# Fitting a minibinder to a universal stress protein

A phenylalanine on a strand, with an arginine beside it, marked this site on a universal stress protein from Lactobacillaceae. Nearby lay helices and a loop of the target, and facing them was a helical minibinder of 88 residues.

Target sequence: MMNYQSVLVPLDTSQLAELALAKAVAVAERNNAHLDLLSVIDTHQSNYYGGLMSGDLVNKLVDDATQYLAELSDQVKQTSQLTNIETHIRFGNPKSVIGIEFPHDHQTDLIMMGATGMNAWERALTGSVTDFVTKNSPADVLVVRTDLDNEPTEKALTSPYRTSE

Starting binder: MKYSNDQLQDMFINSMKKSKKLKEEDISEEEFTEKLFEIFDLEVAKFFLRLFKKDENKEALEKEIELLEKLAEKSPEFKEMYDEVMKE

A model of the two together, with the target as the first chain:
């Protein structure tokens, strides 16, 4: 059994990322590890509007991510024994932030993430962020593809969490 | 030596939340602009200009041009920082 101390779960509102969170909670409980929930606001997307200092869109993205992570964190605390959990919002390239920067700054030793995210078109493929992270991160990476019973599934996966998004 | 990347990210998010609350107040555009200098540390502004420039998100910066020009007119320190970042 591995003894991880700091587990990172990147979240993008996808069902598979939220399943990865549920599995990460079990890992963190077993290891008495710290759990970091991370939402990355992608500065590489052309749909980014609003100012660095005064923008309404950037504020809405921050508010939405804040609410999303708070809802997940509260549910984790209500449905498990884990209390050592923090939420984070970061701006940047999701590949670099998740795979390199955040793990370096927080001494992440395990990243648990879904095989695909919101932008994936096929469930059998690994998403571009996940692919980059598995190839380039100094942390161990667990890519989640299965349901909460660890069974492969051809049917739609369902998040164990409820969110307003 | 001043701030880590992690600290700058947290400071930026907090500054954005303060800016949103300030924008909801019934104050003049001049007052809003002046208070932005109180809300955003110059190092935080510098970090995020570099981040958006490095990620080639020109459209986001262009949409900010009018505000950035107003800030540069009011603050020689801001103008010097902006010119430095944009030359990189």
């Amino acid at each position: 059994m591995m003894n991880y101390q700091s587990v990172l779960v990147p979240l993008d509102t996808s069902q598979l990322a939220e399943l990865a969170l549920a599995k990460a909670v079990a890992v963190a409980e077993r290891n008495n590890a710290h759990l970091d929930l991370l939402s990355v606001i992608d500065t590489h997307q052309s749909n980014y509007y609003g100012g660095l200092m005064s923008g309404d869109l950037v504020n809405k993205l921050v508010d939405d991510a804040t609410q999303y992570l708070a809802e997940l964190s509260d549910q984790v605390k209500q449905t498990s024994q884990l209390t050592n959990i923090e939420t984070h919002i970061r701006f940047g390239n999701p590949k670099s932030v998740i795979g390199i920067e955040f793990p370096h700054d927080h001494q992440t030793d395990l990243i648990m993430m879904g095989a695909t995210g919101m932008n994936a078109w096929e469930r059998a493929l690994t998403g571009s962020v996940t692919d980059f992270v598995t190839k380039n991160s100094p942390a161990d990476v667990l890519v989640v593809r299965t349901d909460l019973d660890n069974e492969p599934t051809e049917k739609a996966l369902t998040s164990p969490y409820r969110t307003s998004e | 030596m001043k701030y880590s990347n992690d600290q700058l990210q947290d400071m930026f998010i907090n500054s954005m939340k303060k800016s949103k609350k300030l924008k909801e107040e019934d104050i003049s555009e001049e007052e809003f602009t002046e208070k932005l200098f109180e809300i955003f540390d110059l190092e935080v502004a510098k970090f995020f200009l570099r981040l958006f420039k490095k990620d080639e998100n020109k459209e986001a910066l262009e949409k900010e041009i009018e505000l950035l020009e107003k800030l540069a007119e009011k603050s020689p320190e801001f103008k010097e920082m902006y010119d430095e970042v944009m030359k990189e």

All structures and outcomes here came from computational prediction of the interface, and none was measured.

At the start, binder residues Phe12, Ile13, Phe48 and Leu51 surrounded the target's Phe91, while the binder's Asp6 and Asp10 formed salt bridges with target Arg90. Each candidate was made from the current lead and compared with it.

## Helix 1 and the edges of the interface

The first candidate, N57Y with K63Y, was predicted to bind far more loosely than the starting design. Binder Asn57, in a loop, had grazed target Thr43, Gln45 and Tyr48, and Lys63 on helix 4 had grazed target Tyr49. With both tyrosines present, the binder could not be placed reliably, leaving the cause unclear.

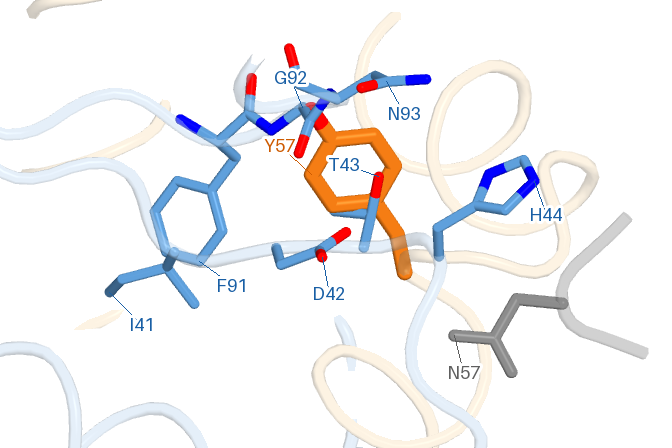
N57Y laid onto the earlier pose near target Thr43, His44 and Phe91, with the old side chain gray, the new one orange and target residues blue. These views use one predicted model apiece and draw its polar contacts as dashes; a bond that most other predictions lack is treated as absent in the text.

With D10E and L71I, predicted affinity fell. The longer Glu10 kept the salt bridge to target Arg90, while Ile71 on helix 4 gave up the leucine's faint contact with target Met53. Binder Met16 also left target Leu52. Neither substitution could be blamed individually.

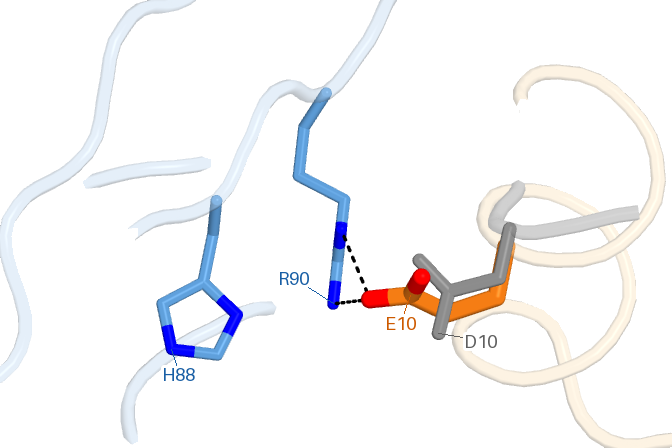
D10E beside target His88 and Arg90.

In the Q9F and K17E variant, modelled recognition was far poorer. On helix 1, Gln9 had lain against target Arg90 and hydrogen-bonded to the Phe91 backbone, and Lys17 had brushed target Asn59, Val62 and Thr66. No dependable pose emerged. Phenylalanine cannot replace an amide's hydrogen bond, though the charge reversal may also have mattered.

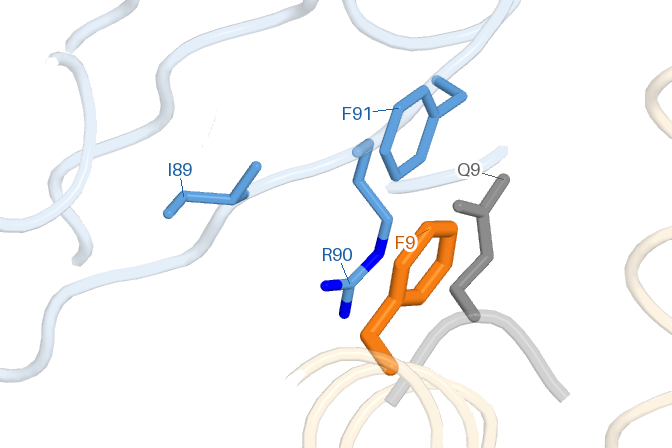
Q9F beside target Ile89, Arg90 and Phe91.

In predicted binding, M16I was an improvement. Met16 on helix 1 had touched target Leu52, Met53 and Val58, whereas Ile16 rested on Val58, Asn59 and Val62. Binder Phe52 also reached target Phe91, although several contacts with target residues 52 to 54 disappeared. The compact, branched side chain probably suited the valines of the target helix. This candidate became the current lead.

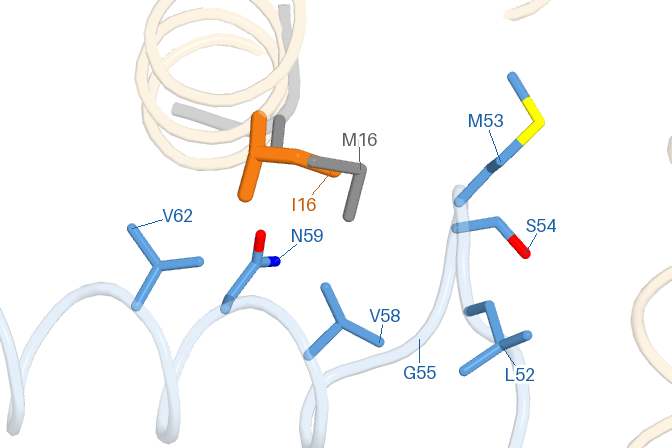
M16I among target Leu52, Met53, Val58, Asn59 and Val62.

The N5R and L71A candidate was predicted to bind more tightly than the current lead. Asn5 on helix 1 had made no lasting contact, but Arg5 reached target Glu101 and formed a salt bridge with Asp105. Binder position 71 stayed clear of the target, while Ile16 gained target Phe91. A long cation facing an acidic patch was a plausible explanation, though it was never tested alone. Both substitutions were carried forward.

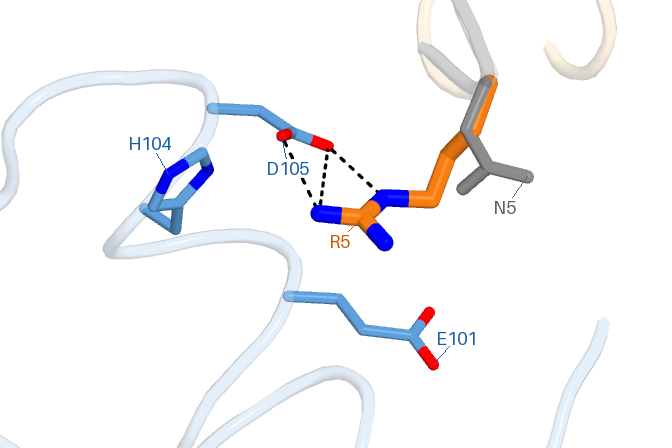
N5R beside target Glu101, His104 and Asp105.

Q9Y with N57Q brought a large loss of computed affinity. Binder Gln9 and Asn57 had hydrogen-bonded to the target backbone at Phe91 and Gln45, respectively, and the variant had no trustworthy pose. Such bonds depend on precise reach, which either replacement could have upset.

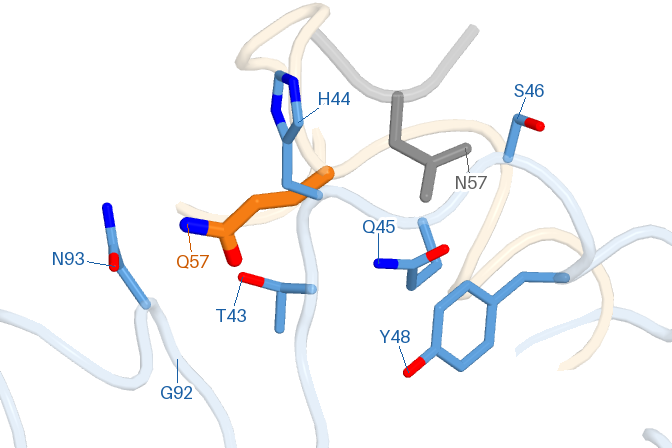
N57Q laid onto the earlier pose near target Thr43, Gln45 and Tyr48.

## The faces of helices 1 to 4

With L36V and F48L, predicted recognition was much poorer than in the current lead. Leu36 on helix 2 had rested on target Met53 and Ser54, but the shorter valine only skimmed Met53. On helix 3, Leu48 met target Leu52 and Met53 in place of Phe91. Binder Lys17 also lost target Thr66. Less hydrophobic bulk at either position may have loosened the fit.

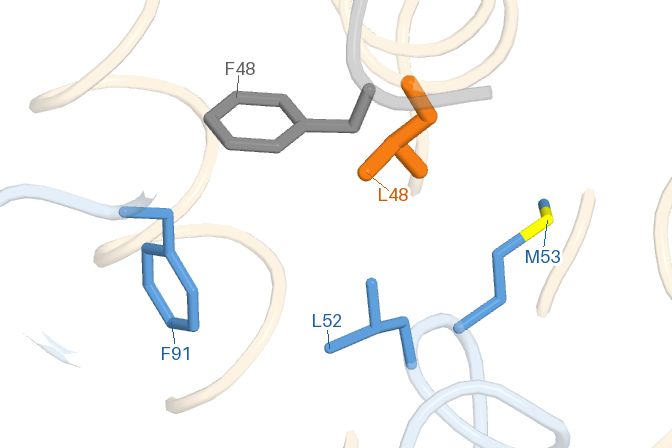
F48L with target Leu52, Met53 and Phe91.

F12M with E59M was a step backward in modelled binding. Met12 on helix 1 still touched target Phe91, though without an aromatic ring. On helix 4, Met59 lost the glutamate's contact with target Tyr49. The pose shifted, and binder Ser19, Lys23 and Phe32 released target Met53 and Ser54.

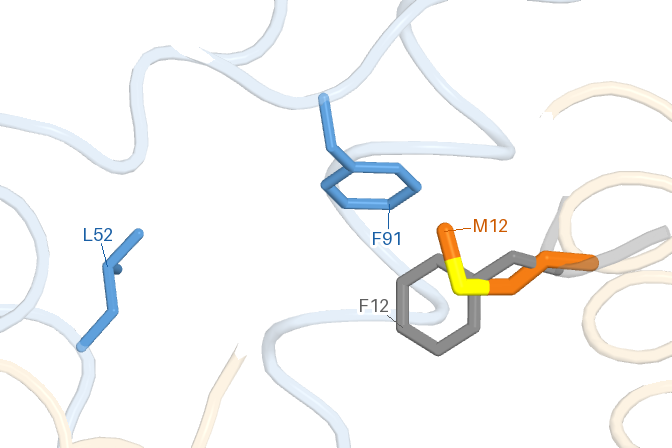
F12M beside target Leu52 and Phe91.

E59V alone was predicted to bind far more loosely. Valine also lost target Tyr49, and the pose moved with the same losses at Met53 and Ser54, despite binder Glu64 gaining target Val58. Valine is short and favors helices less than glutamate does, so reach or helix stability may have suffered.

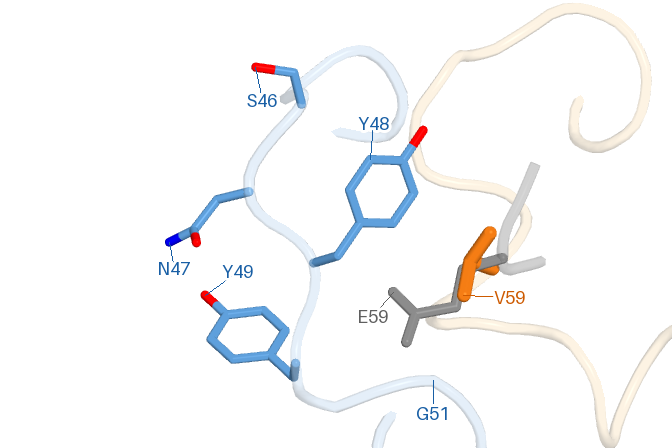
E59V near target Asn47, Tyr48 and Tyr49.

With L36S and E59V together, computed affinity dropped sharply. The small, polar Ser36 lost target Met53 and Ser54, and Val59 traded target Tyr49 for a glancing contact with Leu52. Hydrogen bonds from binder Lys17, Ser19 and Lys23 vanished. Since E59V had fared poorly alone, the serine's share was uncertain.

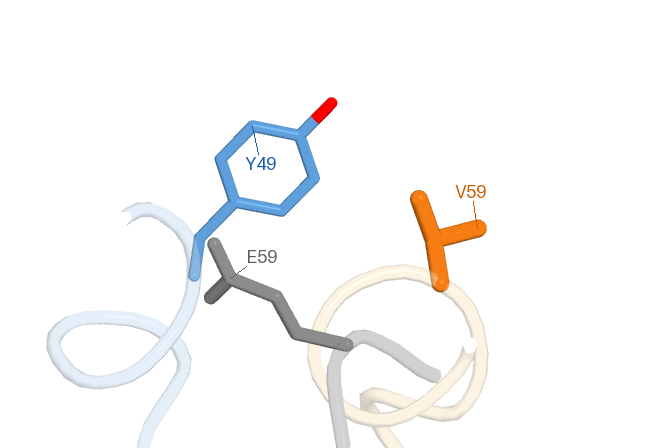
E59V near target Tyr49, with the old binder laid onto the new pose.

In the A60F and K63Y variant, predicted recognition improved. On helix 4, Ala60 had touched only target Leu52, and Lys63 only Gly51. In a shifted pose, Phe60 nestled among target Ile41, Thr43, Val58, Leu61 and Phe91, while Tyr63 covered Ser54, Gly55 and Val58. Binder Asn57 gained target Thr43, and Glu59 gained Leu57.

The rings probably filled a largely hydrophobic surface, though their contributions were not separated. Binder Ser19, Lys23 and Phe32 again released the target, suggesting that those contacts were dispensable. K63Y had also appeared in the first candidate, so its effect may have depended on context. This pair entered the current lead.

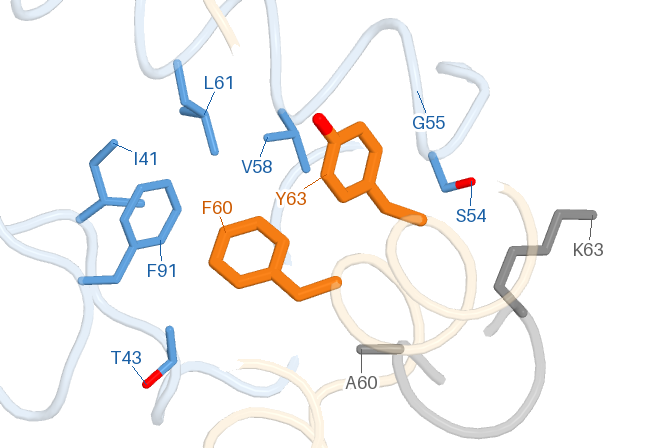
A60F and K63Y with target Ile41, Thr43, Ser54, Gly55, Val58, Leu61 and Phe91.

## Charged side chains around the site

In predicted binding, R5H with D10W was a large step backward. Binder Arg5 and Asp10 had formed salt bridges with target Asp105 and Arg90, respectively. Histidine is shorter than arginine and mostly neutral, and tryptophan is bulky and uncharged. The lack of a credible pose was consistent with losing either pairing.

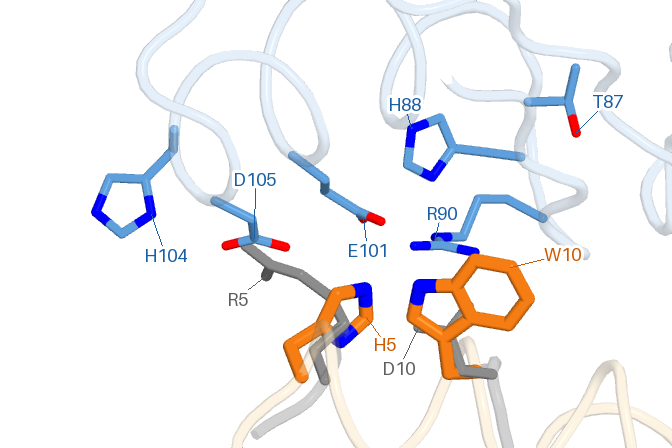
R5H and D10W laid onto the earlier pose near target Arg90, Glu101 and Asp105.

D55A was predicted to bind more loosely than the current lead. Ala55 on helix 3 still touched target Thr43 but lacked the aspartate's hydrogen bond, the likely cost. Binder Ile16, Lys17 and Lys20 also lost contacts, while Glu56 and Phe60 gained target His44 and Tyr49, respectively.

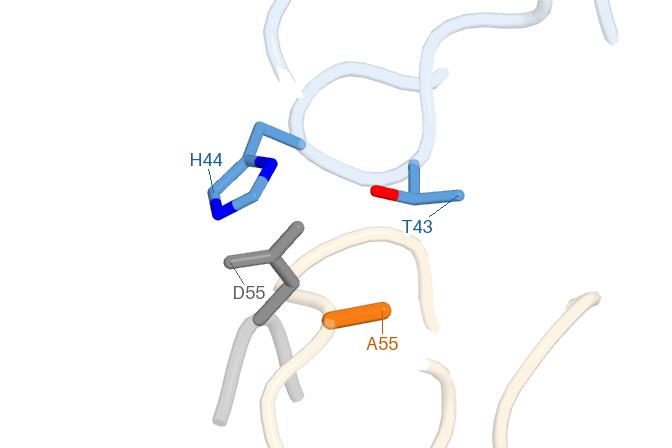
D55A beside target Thr43 and His44.

Combining D55A with E59V cut computed affinity steeply. Ala55 merely brushed target Thr43, and Val59 lost the glutamate's contact with target Leu57. The pose shifted, and binder Phe52 also left Thr43. Both substitutions had been unfavorable separately.

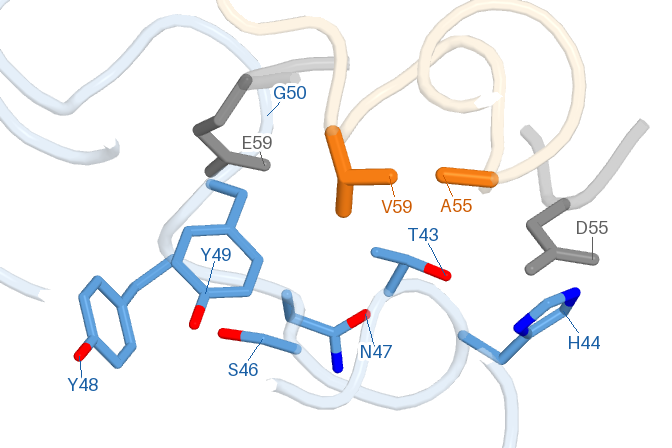
D55A and E59V near target Thr43, His44 and Tyr49.

In the D6A variant, modelled recognition was far poorer. Asp6 on helix 1 had formed a salt bridge with target Arg90 and a hydrogen bond with His106. Alanine could supply neither, and the binder's placement became uncertain. Those bonds apparently outweighed any repulsion from the nearby target Asp105.

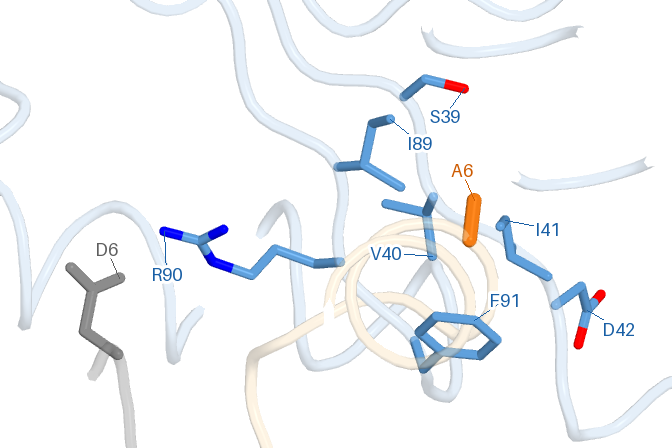
D6A laid onto the earlier pose near target Ile89, Arg90 and Phe91.

E30D with D55A was a major setback in predicted binding. Ala55 again lost the hydrogen bond to target Thr43, and contacts from binder Ile16, Lys17 and Lys20 went too. Position 30 on helix 2 had no lasting target contact before or after, so the contacts did not clearly explain why this fared worse than D55A alone.

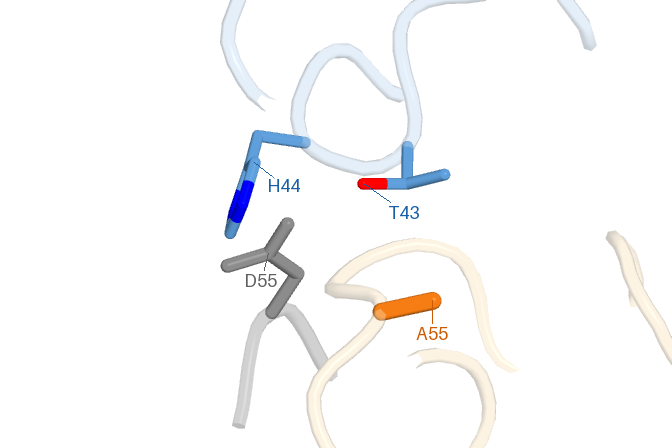
D55A, from the candidate with E30D, beside target Thr43 and His44.

## The complete interface

The best design carried N5R, M16I, A60F, K63Y and L71A. It was predicted to bind far better than the starting design, with a confidently modelled interface.

Final binder: MKYSRDQLQDMFINSIKKSKKLKEEDISEEEFTEKLFEIFDLEVAKFFLRLFKKDENKEFLEYEIELLEKAAEKSPEFKEMYDEVMKE

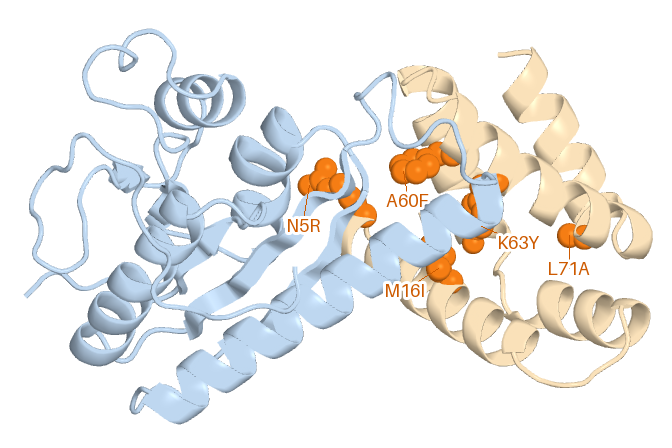
The final complex, with the target pale blue, the binder pale orange and the side chains that differ from the start shown as orange spheres.

## What this target wants

The predictions favored hydrophobic cover over target Phe91, Val58 and Val62. The binder supplied it with phenylalanines at 12, 48, 52 and 60, Leu51, and branched isoleucines at 13 and 16, with Tyr63 lying across the target's Ser54 to Val58 stretch.

Around that core, they favored matched polar partners: binder Asp6 and Asp10 for target Arg90, binder Arg5 for target Asp105, and binder Lys20 for target Asp63. The binder's Asp55 hydrogen-bonded to target Thr43, and its Gln9 and Asn57 amides to the target backbone.

The clearest things to avoid, each tested alone, were alanine at binder positions 6 or 55 and valine at 59. Aromatics at 9, larger residues at 57 and smaller ones at 36 or 48 also accompanied weaker predicted binding, but only in paired substitutions.